Changes to a minibinder against a SnoaL-like domain protein

The target was a SnoaL-like domain protein from Burkholderiaceae: MSNEANLAASMACTATVFEFFRCLDERTHEKALSLFAPDGVWYRNGDELRGRESIGEALAARPDSRRTFHAVCNPLVSLADANHAEVRFFLMAFEAQRTDAASASPMTPSAVRRCVDTLTFDGQRWLIASKSSERHLPFV

The starting minibinder was: SVSKAEAIFLKALNRYAEGGVDQEGISTEEEDAQIIAKYRKKLSPEQRQRALSVAADFRKKNPGKLMSKREAVEGLADAAAASN

Co-folded model of the target and the binder:
Amino acid sequence: MSNEANLAASMACTATVFEFFRCLDERTHEKALSLFAPDGVWYRNGDELRGRESIGEALAARPDSRRTFHAVCNPLVSLADANHAEVRFFLMAFEAQRTDAASASPMTPSAVRRCVDTLTFDGQRWLIASKSSERHLPFV
Amino acid sequence: SVSKAEAIFLKALNRYAEGGVDQEGISTEEEDAQIIAKYRKKLSPEQRQRALSVAADFRKKNPGKLMSKREAVEGLADAAAASN
């Protein structure tokens, strides 16, 4: 692929990753689900959420009383070929409950996660084939 | 045989030790602590000790990783067999 095509693919892959977390934070869960490939996998607590039905159930289980913000940082894209990519990134997540006091203590994340998304191109969009993470900070 | 309660306890121990976060990075610390306390009361001392040993061994071999349901069941089964 040309350098321009590689740059465009890399930007599109990164955009898919950012858009997924934006959807969590805005609670547009149907859109979030559509960003997974039909047979995509979201790793949950060491196990797999495989396919849109299982992933959709996990998204629906997110509490209505909770608001989140995800900081997706320092992405690194690797293009294996025209249809397969990997995005490595760091993640910090913040949350608050609707019932929390407005003057509550400073928002801090529990951890910094080291994340890997693999993506496939379906002819129109780059979709998430797998999403996984592990603890980066604090030290393991 | 490995009980469901023992596996639930082990997975909560593992997640709590790894910082108590879910797949999107949101805290599960309170949930994990509640699960640990609940199942600690339901398990025998032998079951609790076995789960703690399996959790410690898994963490040594797999730093920063969360244990799957299958890994939890297999680890408990292996530990139970080794004590015979």

All structures and effects of sequence changes came from computational prediction, not from measurement.

The first mutant, Lys65Asp, replaced a binder loop lysine that only grazed the target's Glu134. It was predicted to weaken binding greatly. No reliable pose emerged, but an aspartate there may have been repelled by the nearby glutamate.

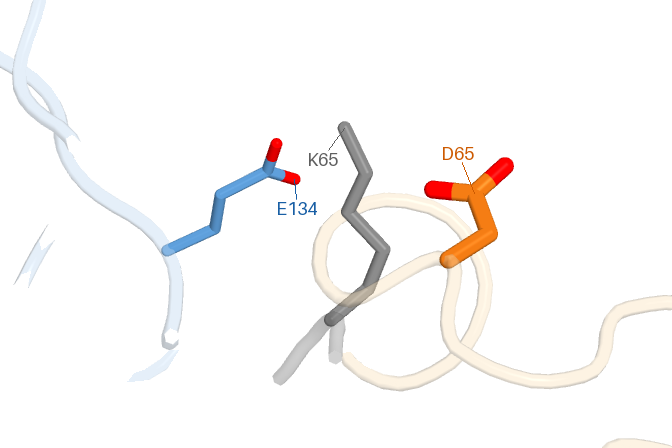
Lys65Asp overlaid on the earlier pose near target Glu134, with the old side chain gray, the new one orange and target residues blue. Here and below, any dashes link polar atoms that lie close in one sampled model; the text counts only contacts that most of the models share.

Val21His, Gln23Tyr and Arg70Asn came next. In the binder, Val21 had rested on target Arg113 and Gln23 on Trp42 and Arg44, while Arg70 skimmed Asp47. The mutant ranked about the same, so the start remained the running best. His21 hydrogen-bonded to target Ser110 and Arg113, and Tyr23 covered more surface, but binder Lys11 and Arg15 lost their bonds to Asn45. Gains and losses perhaps cancelled.

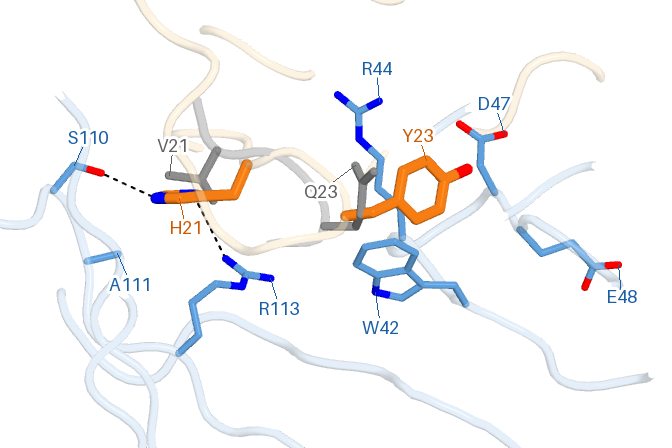
Gln23Tyr and Val21His with target Trp42, Arg44, Ser110 and Arg113.

Arg15Ala removed a helix 1 side chain hydrogen-bonded to target Asn45, while Val21Tyr and Ile26Leu altered loop residues lying against target Arg113 and against Arg66, Thr68 and Glu95, respectively. This combination came out far behind in the prediction. The binder could not be placed with confidence, and losing the Asn45 bond was only one possible cause.

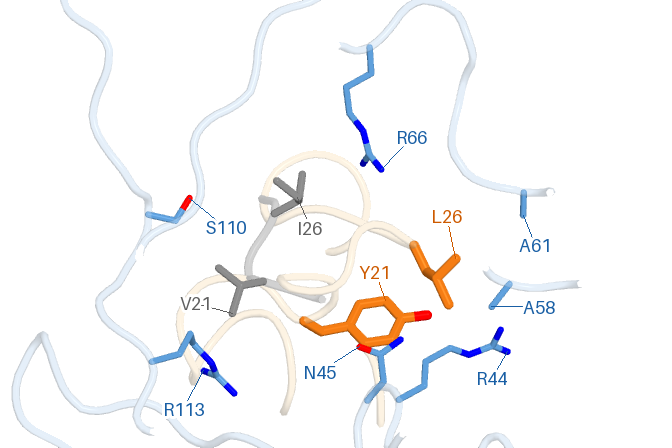
Ile26Leu and Val21Tyr on the earlier pose, with target Arg66, Ser110 and Arg113.

Another mutant combined Gly19Gln, Gln23Asn, Ser27Met and Lys65Ile. Of these loop residues, only Gln23 had made substantial contact, with target Trp42 and Arg44. It ranked far worse, and without a dependable pose the contacts offered no explanation.

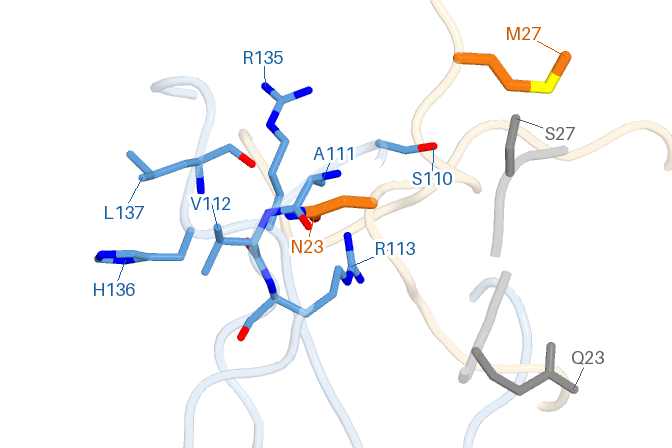
Gln23Asn and Ser27Met on the earlier pose, with target Ser110, Arg113 and Arg135.

Glu18Lys reversed the charge of a helix 1 residue that formed a salt bridge with target Arg135. The change was expected to reduce affinity. Lys18 kept the hydrogen bond from its backbone to Arg135 but lost the salt bridge, suggesting that this arginine favored an acidic partner.

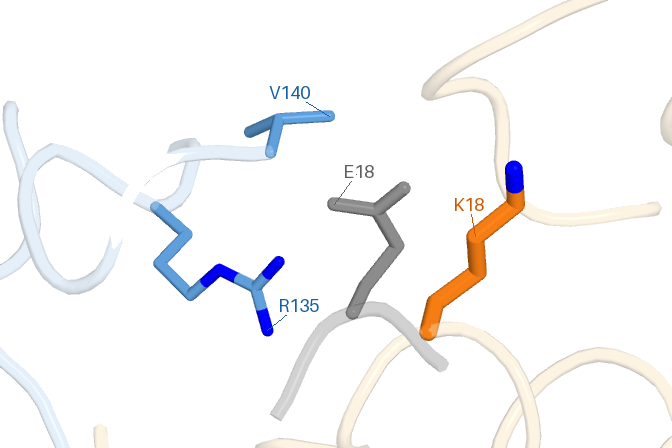
Glu18Lys with target Arg135 and Val140.

Asp22Gly, Glu24Tyr and Arg59Leu were made together. Binder Glu24 had paired with target Arg62 and Arg66 and hydrogen-bonded to His70, Asp22 had brushed Asn45 and Arg66, and Arg59 had sat near the like-charged Arg135. The set was computed to be highly unfavorable. No pose was convincing, plausibly because two acids had been removed from a loop facing target arginines.

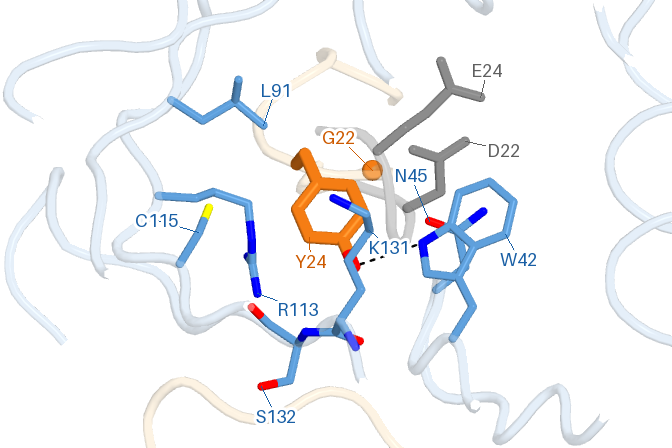
Glu24Tyr and Asp22Gly with target Trp42, Asn45, Leu91 and Arg113.

Glu24Ser and Arg59Phe altered two of the same positions, joined by Lys65Gly and Ser68Arg, where the binder had lightly touched target Glu134, Gly46 and Asp47. Predicted binding weakened sharply. The placement was uncertain, and the loss of either Glu24 or Lys65 could have contributed.

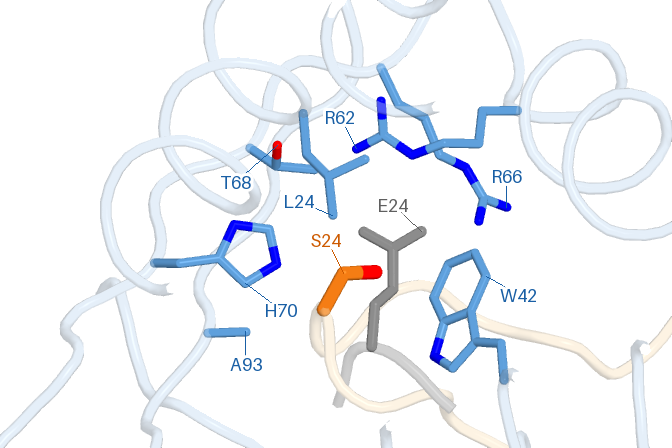
Glu24Ser with target Arg62, Arg66 and His70.

Gln23Glu exchanged an amide for a carboxylate where the binder loop lay on target Trp42 and Arg44. It was predicted to strengthen binding and became the running best. Glu23 lay against target Tyr43 and Arg44, hydrogen-bonded to the backbone of Asn45 and Gly46, and reached Ser133 through its own backbone. Binder Asp22 gained a salt bridge to Arg44, though Glu24 lost its bridge to Arg62. A carboxylate probably suited both the backbone NH groups and the positive surroundings.

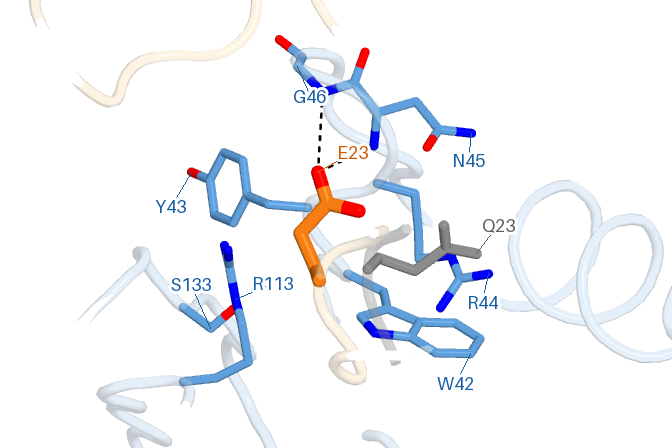
Gln23Glu with target Tyr43, Arg44, Asn45, Gly46 and Ser133.

On that background came Lys11Ser, Arg15Tyr, Glu23Asp and Leu66Tyr. All the old residues had contacted target Asn45, and Lys11 had also paired with Asp47. The mutant ranked far worse. It had no trustworthy pose, perhaps because so much of the surface around Asn45 had changed at once.

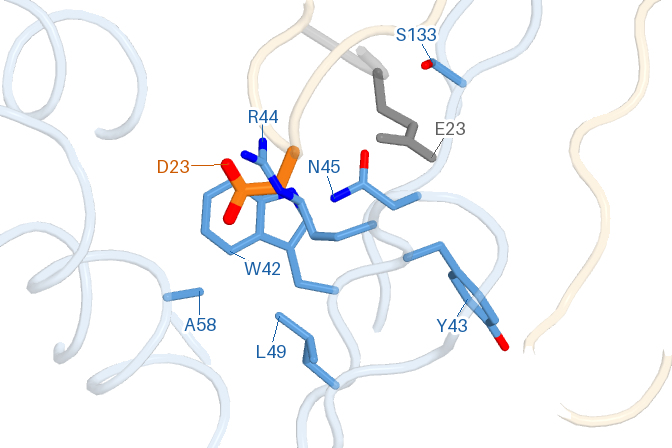
Glu23Asp on the earlier pose, with target Tyr43, Arg44, Asn45 and Ser133.

Glu18Gln neutralized the partner of target Arg135, while Val21Thr, Gly25Ile and Ile26Leu reshaped the loop facing target Ser110, Ala111, Thr68, Ala93 and Glu95. A large drop in affinity was predicted. The geometry was unresolved, but the missing charge and a bulky residue in place of glycine were both plausible causes.

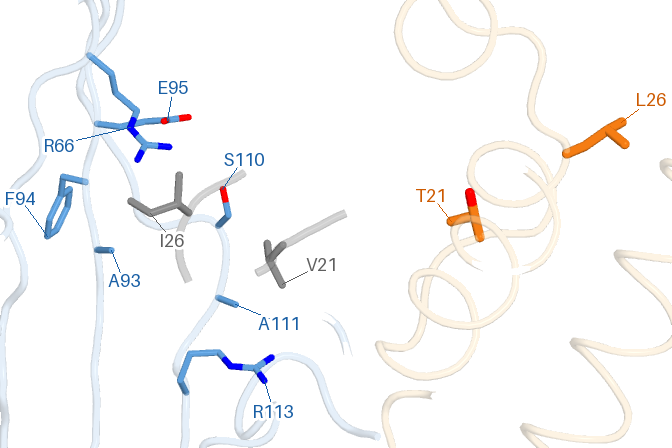
Ile26Leu and Val21Thr on the earlier pose, with target Ala93, Glu95, Ser110 and Ala111.

Ile26Leu was then combined with Val21Ile and Ala79Ser. Binder Ile26 had rested on target Thr68, Ala93 and Glu95, and Val21 on Ser110 and Ala111, while Ala79 in helix 4 made no lasting contact. This mutant came out ahead in the prediction, and all three changes were carried forward. Leu26 kept the same partners, Ile21 stayed on Ser110, and binder Glu24 settled against target Leu24, Trp42 and Arg44. The altered aliphatic shapes may have seated the loop better, though no single change could be credited.

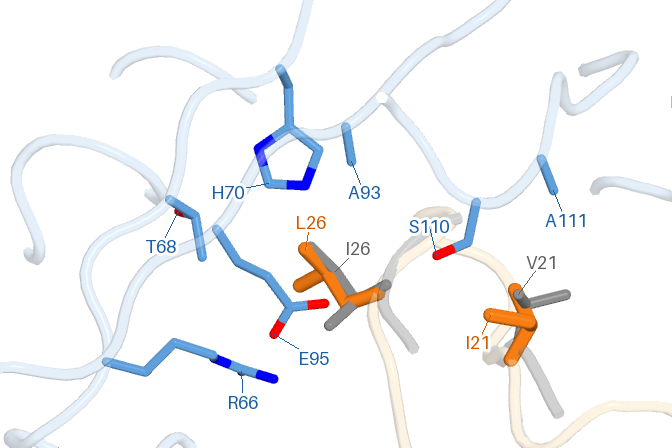
Ile26Leu and Val21Ile with target Thr68, Ala93, Glu95 and Ser110.

Tyr16Leu, Lys69Arg, Glu74Lys and Ala80Leu followed. Only Lys69, in helix 4, had consistently touched the target, bonding through its backbone to Asp47. The mutant ranked better and became the running best. Arg69 kept that bond, the other three stayed off the interface, and binder Glu24 drew away from target Leu24 and Trp42. These contacts did not explain the gain.

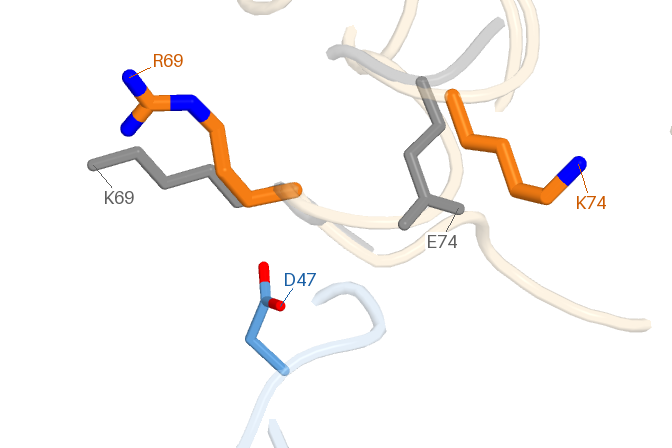
Lys69Arg and Glu74Lys with target Asp47.

Arg15Leu and Leu66Ile replaced two residues leaning on target Asn45, and Ser68Phe enlarged one at the edge of Gly46 and Asp47. Together they were computed to be strongly unfavorable. Phe68 spread over target Tyr43 and Gly46 through Glu48, but packing on Asn45 largely disappeared, and binder Asp22 and Arg69 lost their bonds to Arg44 and Asp47. The added aromatic surface apparently could not compensate.

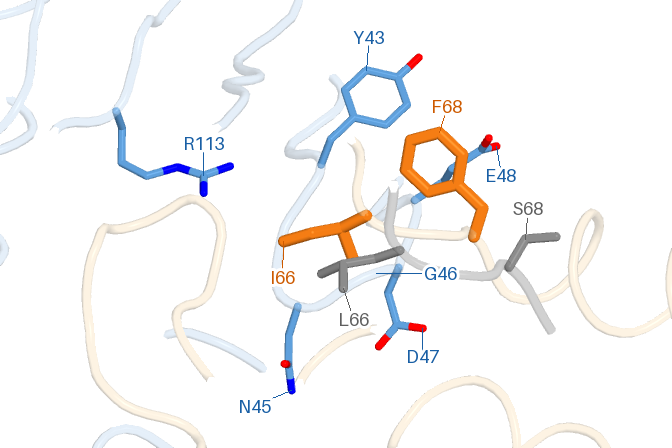
Ser68Phe and Leu66Ile with target Tyr43, Asn45, Gly46 and Asp47.

In the mutant carrying Arg15Thr, Glu18Met and Gly64Phe, the old residues had met target Asn45, Arg135 and, marginally, Val140. The prediction put it far behind. Thr15 still touched Asn45, and Met18 and Phe64 both lay on Val140, but the salt bridges from binder positions 18 and 22 were gone. Nonpolar contact seemed a poor substitute for those charge pairs.

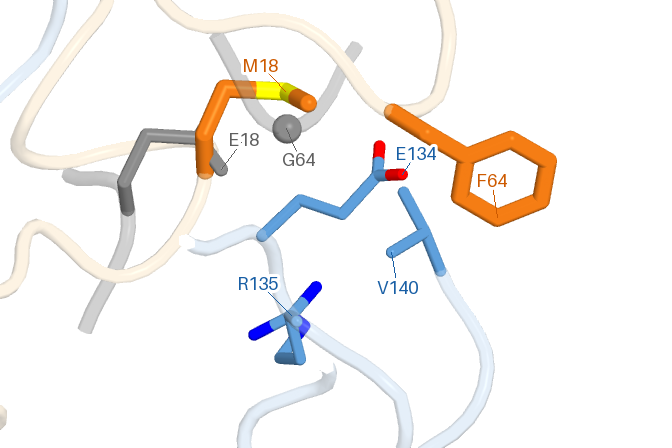
Glu18Met and Gly64Phe with target Glu134, Arg135 and Val140.

Lys11Arg, Ile21Val, Val54Ile and Arg69Lys were all conservative changes. Binder Lys11 had bonded to target Asn45 and Asp47, Ile21 had lain on Ser110 and Ala111, and Arg69 had bonded to Asp47, while Val54 had no regular partner. The mutant ranked far worse. Each new residue kept the old contacts, although binder Arg15 left Asn45 and Arg59 approached target Arg135. These shifts hardly accounted for so large an effect.

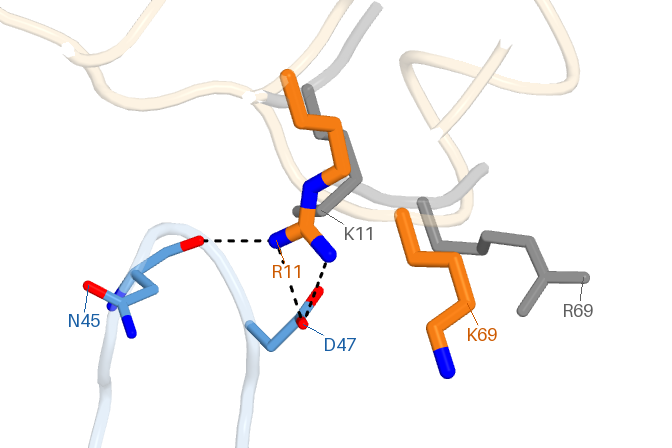
Lys11Arg and Arg69Lys with target Asn45 and Asp47.

Glu24Gln neutralized a residue then paired with target Arg44 and hydrogen-bonded to His70, while Leu66Phe and Arg69Val altered partners of target Asn45 and Asp47. They were expected to reduce affinity greatly. Gln24 kept the His70 bond, and Phe66 and Val69 added packing, but neither position 22 nor 24 now formed a salt bridge with Arg44. The lost charge was a likely cause, though it was not tested alone.

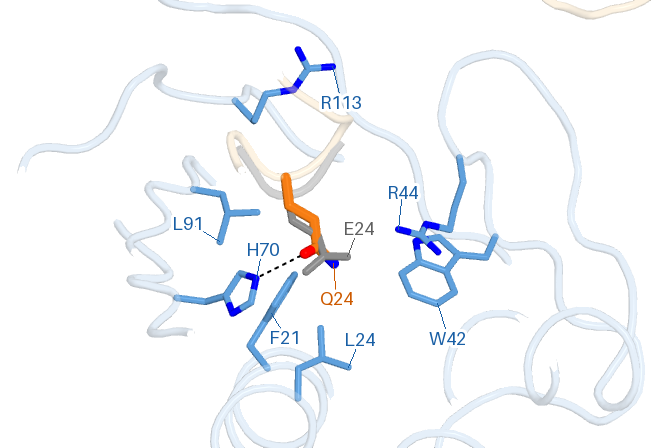
Glu24Gln with target Arg44, His70 and Leu91.

Lys11Glu reversed the charge facing target Asp47, alongside Gly25Ala, Leu66Phe and Arg69Lys. Binder Gly25 had skirted target Ala93 and Arg113, Leu66 had covered Asn45, and Arg69 had bonded to Asp47. Binding was predicted to be much weaker. No reliable pose was found, and repulsion between Glu11 and Asp47 was one reasonable suspect.

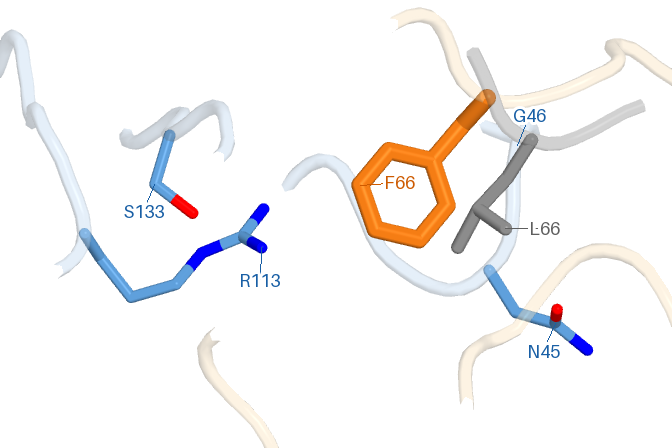
Leu66Phe on the earlier pose, with target Asn45, Gly46 and Arg113.

The overall best design carried Tyr16Leu, Val21Ile, Gln23Glu, Ile26Leu, Lys69Arg, Glu74Lys, Ala79Ser and Ala80Leu. It ranked far better than the start, and its interface was predicted with confidence. Its sequence was: SVSKAEAIFLKALNRLAEGGIDEEGLSTEEEDAQIIAKYRKKLSPEQRQRALSVAADFRKKNPGKLMSRREAVKGLADSLAASN

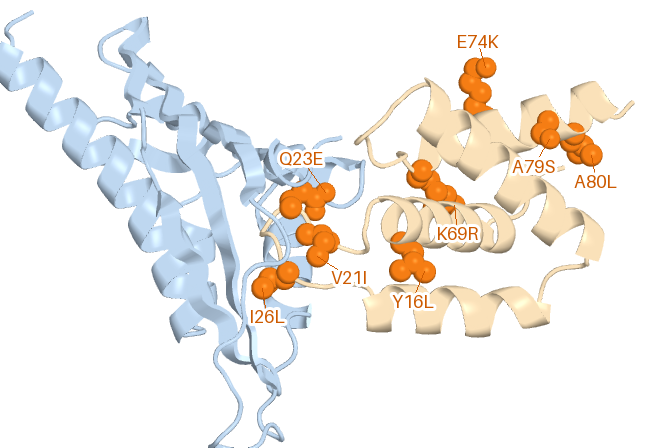
The final complex, with the target pale blue, the binder pale orange and side chains differing from the start as orange spheres.

Against this target, the predictions favored an acidic binder loop, with Asp22 and Glu24 pairing with target Arg44, Glu24 also bonding to His70, and Glu23 engaging the Asn45 backbone. Gln23Glu was the only gain traced to a single change. Aliphatic side chains flanked the acids, Ile21 on target Ser110 and Ala111, and Leu26 on Thr68, Ala93 and Glu95. In helix 1, the favored pattern was an acid at position 18 opposite target Arg135 and a lysine at 11 opposite Asp47. Binder Arg15 and Leu66 lay against target Asn45, and the backbone of Arg69 bonded to Asp47.

The predictions most clearly disfavored charge reversal at binder positions 18 and 65, each tested alone. Every mutant that replaced Lys11, Arg15, Glu24, Gly25 or Leu66 also ranked far worse, though always with other changes present. Extra nonpolar contact did not make up for lost salt bridges and hydrogen bonds, so the predictions favored keeping that polar network intact.